Researcher: The binder covers a largely helical surface of a MarR family transcriptional regulator from Actinomycetes.

The target is MRSLTDTTTDQAPADPGADDDSLATQPIGYWSGVVHAAVTRHLRDAMARIDVTQPQYWVLNRVNGGPVAPSREEVVIQLTPLADGPHEIARVVDQLLHRGWLRIDAGQRLQLTDAGEAARLRLRESVTELRAVVHEGISDEEYVAALKVLRRMVANVGDNEGS

The starting minibinder is MKMTKEELIDYIEEEFESLYKDGDITKNELKLALKLLEAMEKMPNLDPEIIVSDLEQIFEDLYEMEYISFETYEALDDLMDEVREMLDQ

Modelled complex:
């Protein structure tokens, strides 16, 4: 039986070289993590340029959407499943009220102010453009091929069927 | 024919589970969808059509923020369209 603990070398895998043989030896777990972190940071940075957090964006969208403007309680109940704790959405609504991006109307319902709507629209535009930035210089054929590989790898380890 | 909120919630729950069973959404996506549905149930006076509209908006937001794939968003959005058609009967 061979011990693999002895095979430590001082030589790292070849840097991103120009050839396919070098890439074929590199681990998918590393690169999938790098891509995930970069894309999520890009989204977060787009929001941060106008001083908005993800939960703030969810609240702004929820208040904008739907046929009837929601109450504060409705927003908190509906969005808490997405939140990092039971009090986050209530705090976010209070922050947006303090910033003047939300207001409470005579019927005790939340409305976007002009400033809140402007912020929401800038964020929506940035979010919808994220895909174009990520795809720059990548053909549809290349992208589809990459996704097919990733989806096959997920299937090989049985993630969706395991729960 | 008019559905009660309880009948609507039960129907949507069954359809979310069917999407998962058919492989259209992942287990984690099912868990999130069911939590969102439970939140809607806790609001005793919420109109069925408002439930559908609120879920559609949340699913669109999740897709735009890359929490779910396009295929998952499309399956959930198609379901909400079917539910809306049922409510209009």

How do they meet?

Modeller: The binder's second helix lies against the target's I77, Q78, P81 and L82. Its third helix and the following loop run along the target's R62, N61, Y57 and Q54, reaching R124. All structures and binding effects here are computed estimates, with no experiment behind them.

Researcher: What do the binder mutations Y20L, L32F and M65S do?

Modeller: The candidate ranks lower than the start, our baseline, and has no reliable pose. Originally, Y20 grazes the target's S163, L32 meets its L82, and M65 rests against its M47, Q54 and Y57. Serine may be too small to replace methionine, but the mutations are not separated.

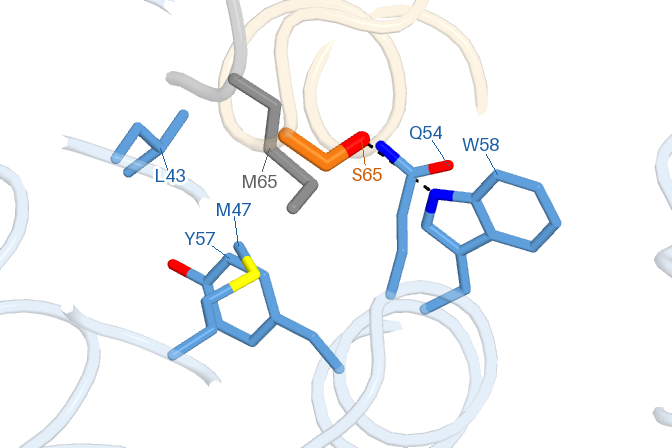
M65S near target M47, Q54 and Y57, with the old side chain gray, the new one orange and target residues blue. In every panel, a dashed line is a polar contact in that particular model; only those that persist from model to model count as bonds in the text.

Researcher: And A39H, M65F and Y67Q?

Modeller: Predicted affinity holds about level, so the baseline stays. H39 adds a hydrogen bond to the backbone of target I77, and F65 keeps methionine's partners while reaching target L43. Q67, however, loses tyrosine's hydrogen bond to target Q54 and its contact with W58. Gains and losses may cancel.

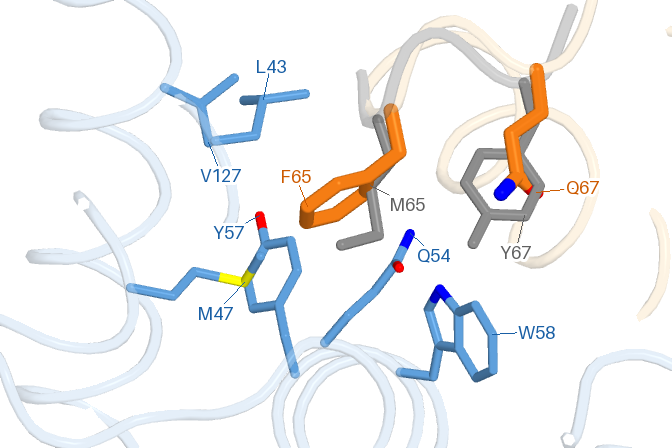
M65F and Y67Q near target L43, M47, Q54, Y57 and W58.

Researcher: What about K27Y with M65R?

Modeller: This ranks lower, with no dependable placement. Binder K27 has no steady partner to lose, whereas arginine at 65 would bring charge to the partly greasy patch around target M47 and Y57, a plausible cost.

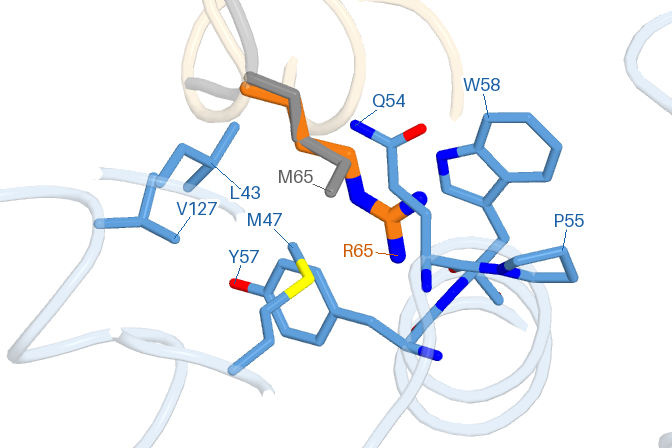
M65R, laid onto the earlier design's pose, near target M47, Q54 and Y57.

Researcher: How do A39Q, M40Q and E66K fare?

Modeller: Predicted affinity falls, and the docking is uncertain. In the baseline, A39 and M40 sit against target I77 and Q78, while E66 skims target V39. Making the second helix's contact face more polar may hurt, though the charge reversal could also contribute.

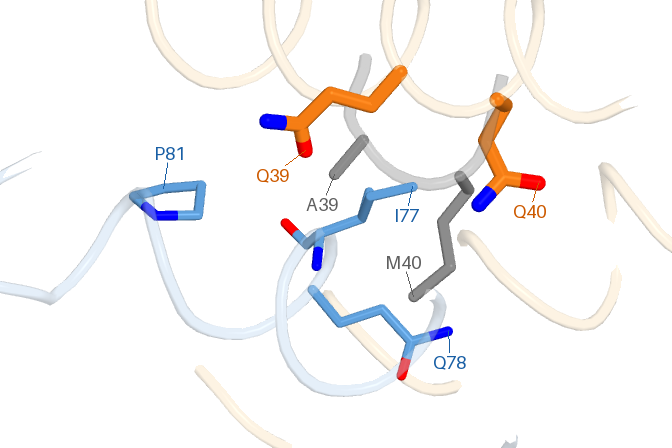
A39Q and M40Q near target I77, Q78 and P81.

Researcher: Take K42Q and E64Q.

Modeller: The pair ranks lower and yields no trustworthy complex. Binder K42 only brushes target I77, but E64 hydrogen-bonds to target Y57, touches V127 and forms a salt bridge with R124. Glutamine keeps the shape without the charge, which may matter here.

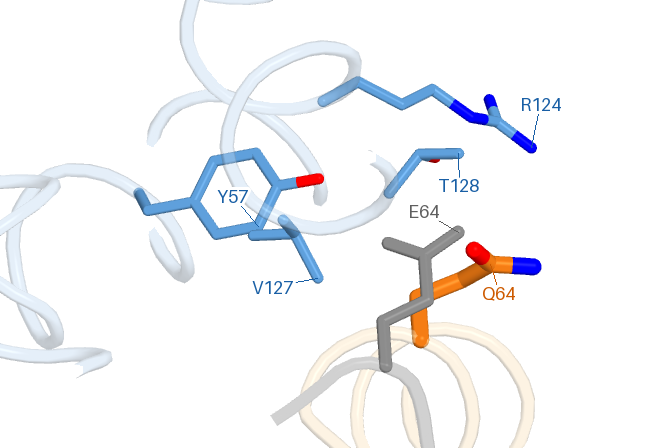
E64Q near target Y57, R124 and V127.

Researcher: What happens with M43T and E66H?

Modeller: Predicted affinity rises sharply, and this becomes the baseline. Binder M43 leans on target E74, I77 and Q78; the smaller, polar threonine keeps E74 and hydrogen-bonds to Q78, while binder D54 loses its own bond to that residue. H66 trades glutamate's faint contact with target V39 for packing against L130, which plausibly suits an uncharged ring. Binder K35 and S53 also gain target P81 and P67, respectively. Neither mutation can take sole credit.

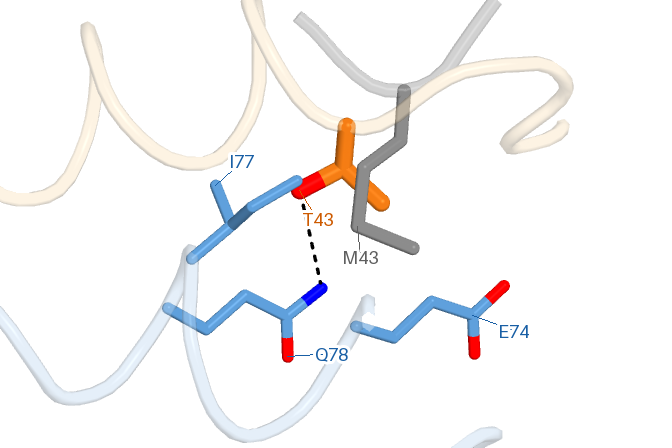
M43T near target E74, I77 and Q78.

Researcher: From there, what about I58V and E64A?

Modeller: The candidate ranks far lower, without a credible pose. Binder I58 only skirts target R62 and Q78, while E64 bonds to target Y57 and lies against V127. Alanine cannot make that bond, though shortening I58 might also loosen the binder's core.

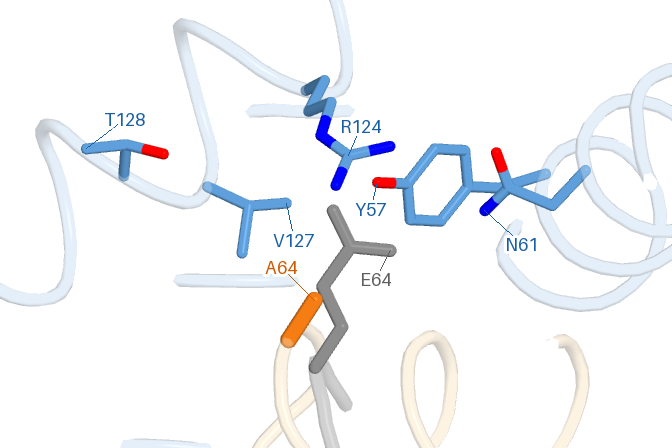
E64A near target Y57, R124 and V127.

Researcher: And D61G, E64R and M65L together?

Modeller: Predicted affinity falls steeply. G61 retains little contact with target N61, and glycine tends to weaken helices. R64 loses the bond to target Y57 and puts positive charge beside R124. L65 touches target Y57 and W58 but gives up L43, M47, Q54 and V127. Any of these could contribute.

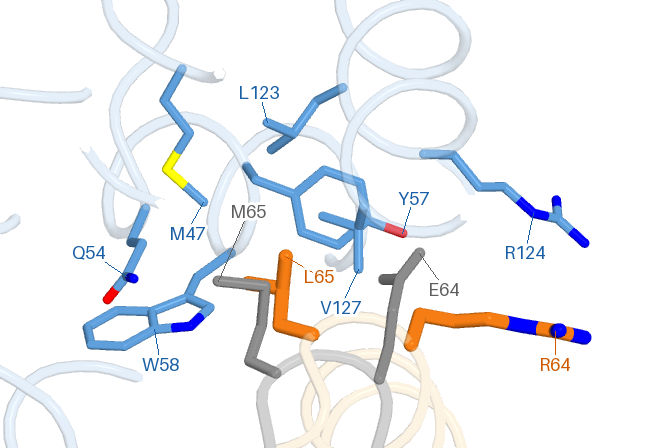
M65L and E64R near target M47, Y57, W58 and R124.

Researcher: What do Y20A and E71A do?

Modeller: They rank much lower. In this baseline, Y20 hydrogen-bonds to the backbone of target N160, and E71 forms a salt bridge with target R151. Neither alanine holds a partner, and binder E64 loses packing too, suggesting that these outlying contacts help seat the binder.

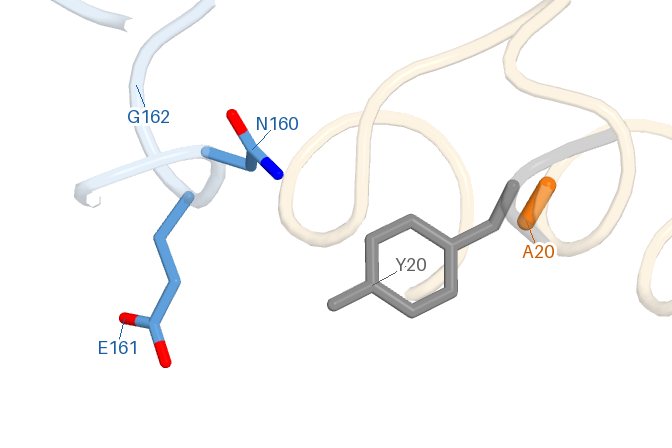
Y20A near target N160, E161 and G162.

Researcher: How about K27R, E60R and Y67W?

Modeller: Predicted affinity falls. R27, like lysine, only grazes the target's tail. R60 forfeits the salt bridge to target R124, and W67 keeps target W58 but drops the bond to Q54. Binder T43 also loses its bond to target Q78. The lost polar pairings are a likely cost.

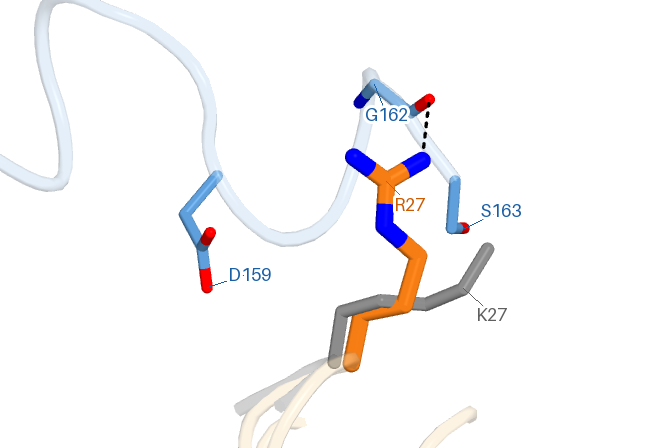
K27R near target D159, G162 and S163.

Researcher: Consider I25Y and K35N.

Modeller: That ranks lower, and the contacts don't explain why. Binder position 25 has no lasting partner either way, and N35 touches target P81 just as lysine does.

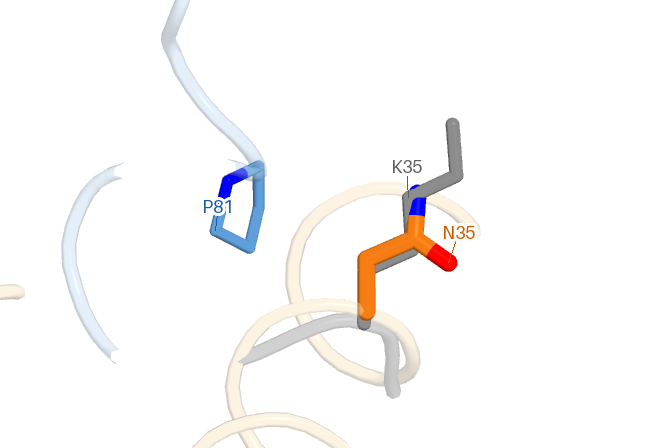
K35N beside target P81.

Researcher: What comes of L46F, I50F and Y67H?

Modeller: There is a large fall in predicted affinity. H67 preserves tyrosine's contacts with target Q54 and W58. F46 loses leucine's faint contacts with target E74 and Q78, and F50 adds target V68 to P67. Nearby, binder S53 and D54 lose packing against target P67 and R62, so the bulky rings may disturb the fit.

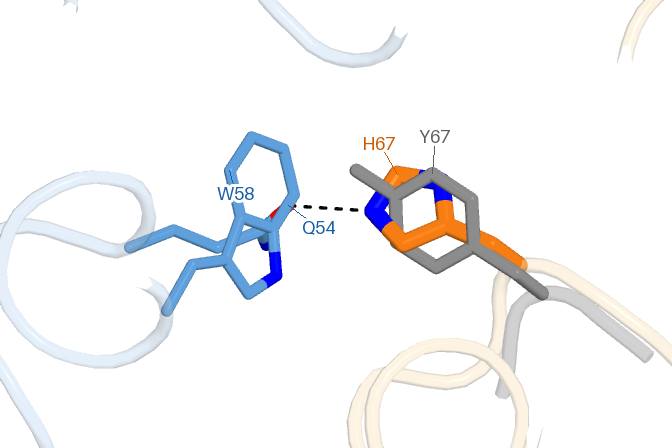
Y67H near target Q54 and W58.

Researcher: And D61T with Y67M?

Modeller: The ranking is essentially unchanged, and neither is kept. Where aspartate simply touches target N61, T61 hydrogen-bonds to it and reaches W58. M67 keeps target W58 but loses the bond to Q54, perhaps an even trade.

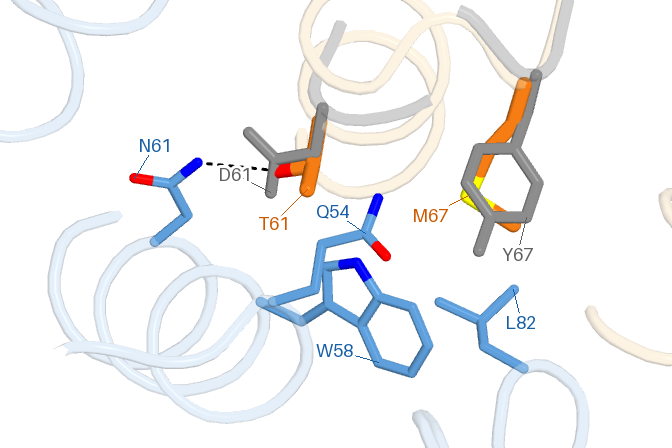
D61T and Y67M near target Q54, W58 and N61.

Researcher: What about A39M and I50F?

Modeller: This ranks far lower, with no convincing pose. Binder A39 nestles against target I77, Q78 and P81, and I50 against P67. Bulk alone is a weak explanation at 39, given the earlier histidine candidate. I50F appears in both this and an earlier large fall, making it suspect, though it is never isolated.

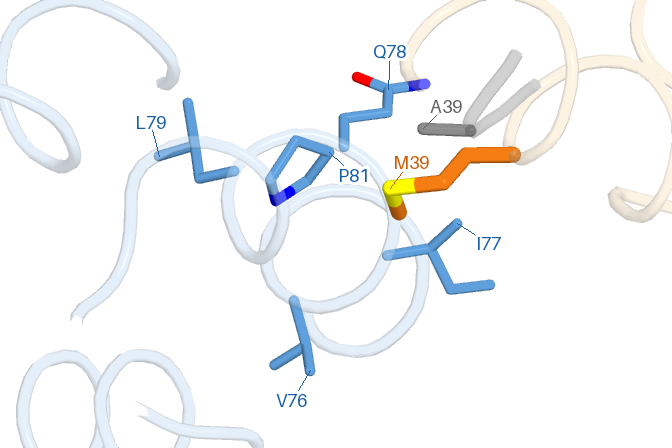
A39M, laid onto the earlier design's pose, near target I77, Q78 and P81.

Researcher: How do D54N, Q57I and E71D fare?

Modeller: Predicted affinity rises, and all three enter the baseline. Binder N54 exchanges aspartate's salt bridge to target R62 for hydrogen bonds to both R62 and Q78, as an amide can both accept and donate. I57 stays against target G65, and the shorter D71 keeps the bridge to target R151. Binder I58 gains target L79, and D61 bonds to target N61. This richer network may explain the shared gain.

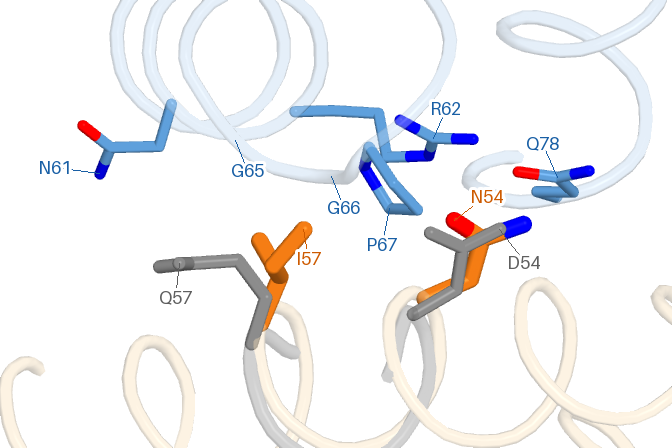
D54N and Q57I near target R62, G65 and Q78.

Researcher: On that background, what about I50L, D61T and Y67M?

Modeller: Predicted affinity stays about the same, as does the baseline. L50 matches isoleucine's contacts with target P67 and V68. T61 keeps the bond to target N61 and adds Y57 and W58, while M67 again retains W58 without bonding to Q54. Binder N54 loses its bond to target Q78, possibly offsetting the added packing.

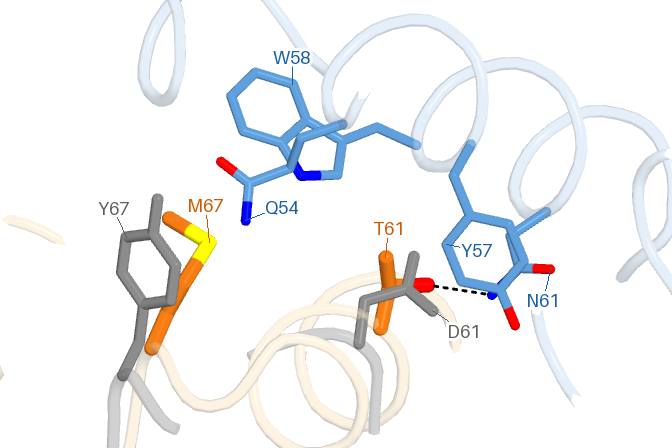
D61T and Y67M near target Q54, Y57, W58 and N61.

Researcher: And L32V, E64V and M65E?

Modeller: The candidate ranks lower. V32 scarcely reaches target L82, which leucine contacts well, and V64 keeps target V127 but loses Y57. E65 hydrogen-bonds to target Q54 and W58 while abandoning M47 and V127. The new bonds apparently do not repay the losses.

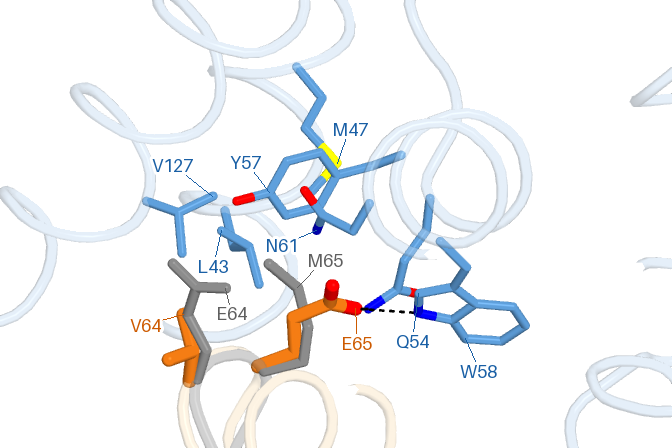
M65E and E64V near target M47, Q54, Y57, W58 and V127.

Researcher: Which design comes out best overall?

Modeller: The one carrying M43T, D54N, Q57I, E66H and E71D. It ranks far higher than the start, with a confidently predicted interface.

Its sequence is MKMTKEELIDYIEEEFESLYKDGDITKNELKLALKLLEAMEKTPNLDPEIIVSNLEIIFEDLYEMHYISFDTYEALDDLMDEVREMLDQ

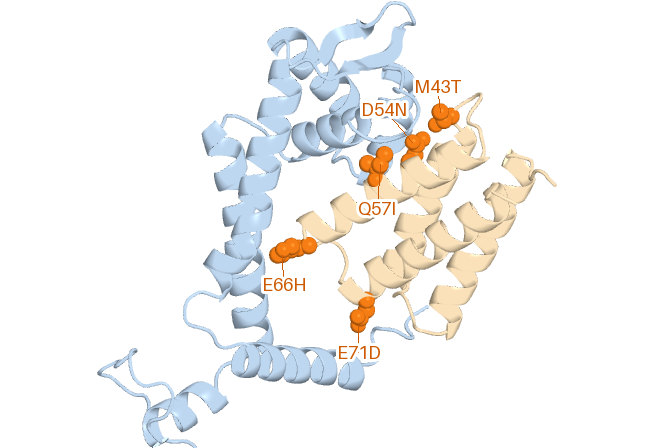
The final complex, with the target pale blue, the binder pale orange and side chains that differ from the start as orange spheres.

Researcher: So what does this target want from a binder?

Modeller: The predictions favor nonpolar packing edged by polar pairings, although the grouped mutations leave individual roles inferred. Binder L32, L36, A39 and M40 cover the target's I77 to L82 stretch. Position 50 suits isoleucine or leucine against target P67 and V68, and 65 suits methionine, or perhaps phenylalanine, against target M47 and Y57.

The favored polar residues are binder T43 and N54 around target Q78, E64 bonding to target Y57, and acids at 60 and 71 facing target R124 and R151. Binder Y20 reaches the backbone of the target's tail, and H66 covers target L130. Positions 61 and 67 appear more flexible, with threonine and methionine tolerated together.

The predictions argue against replacing binder E64, putting arginine at 60, placing small or charged residues at 65, using phenylalanine at 50, or trimming both 20 and 71 to alanine.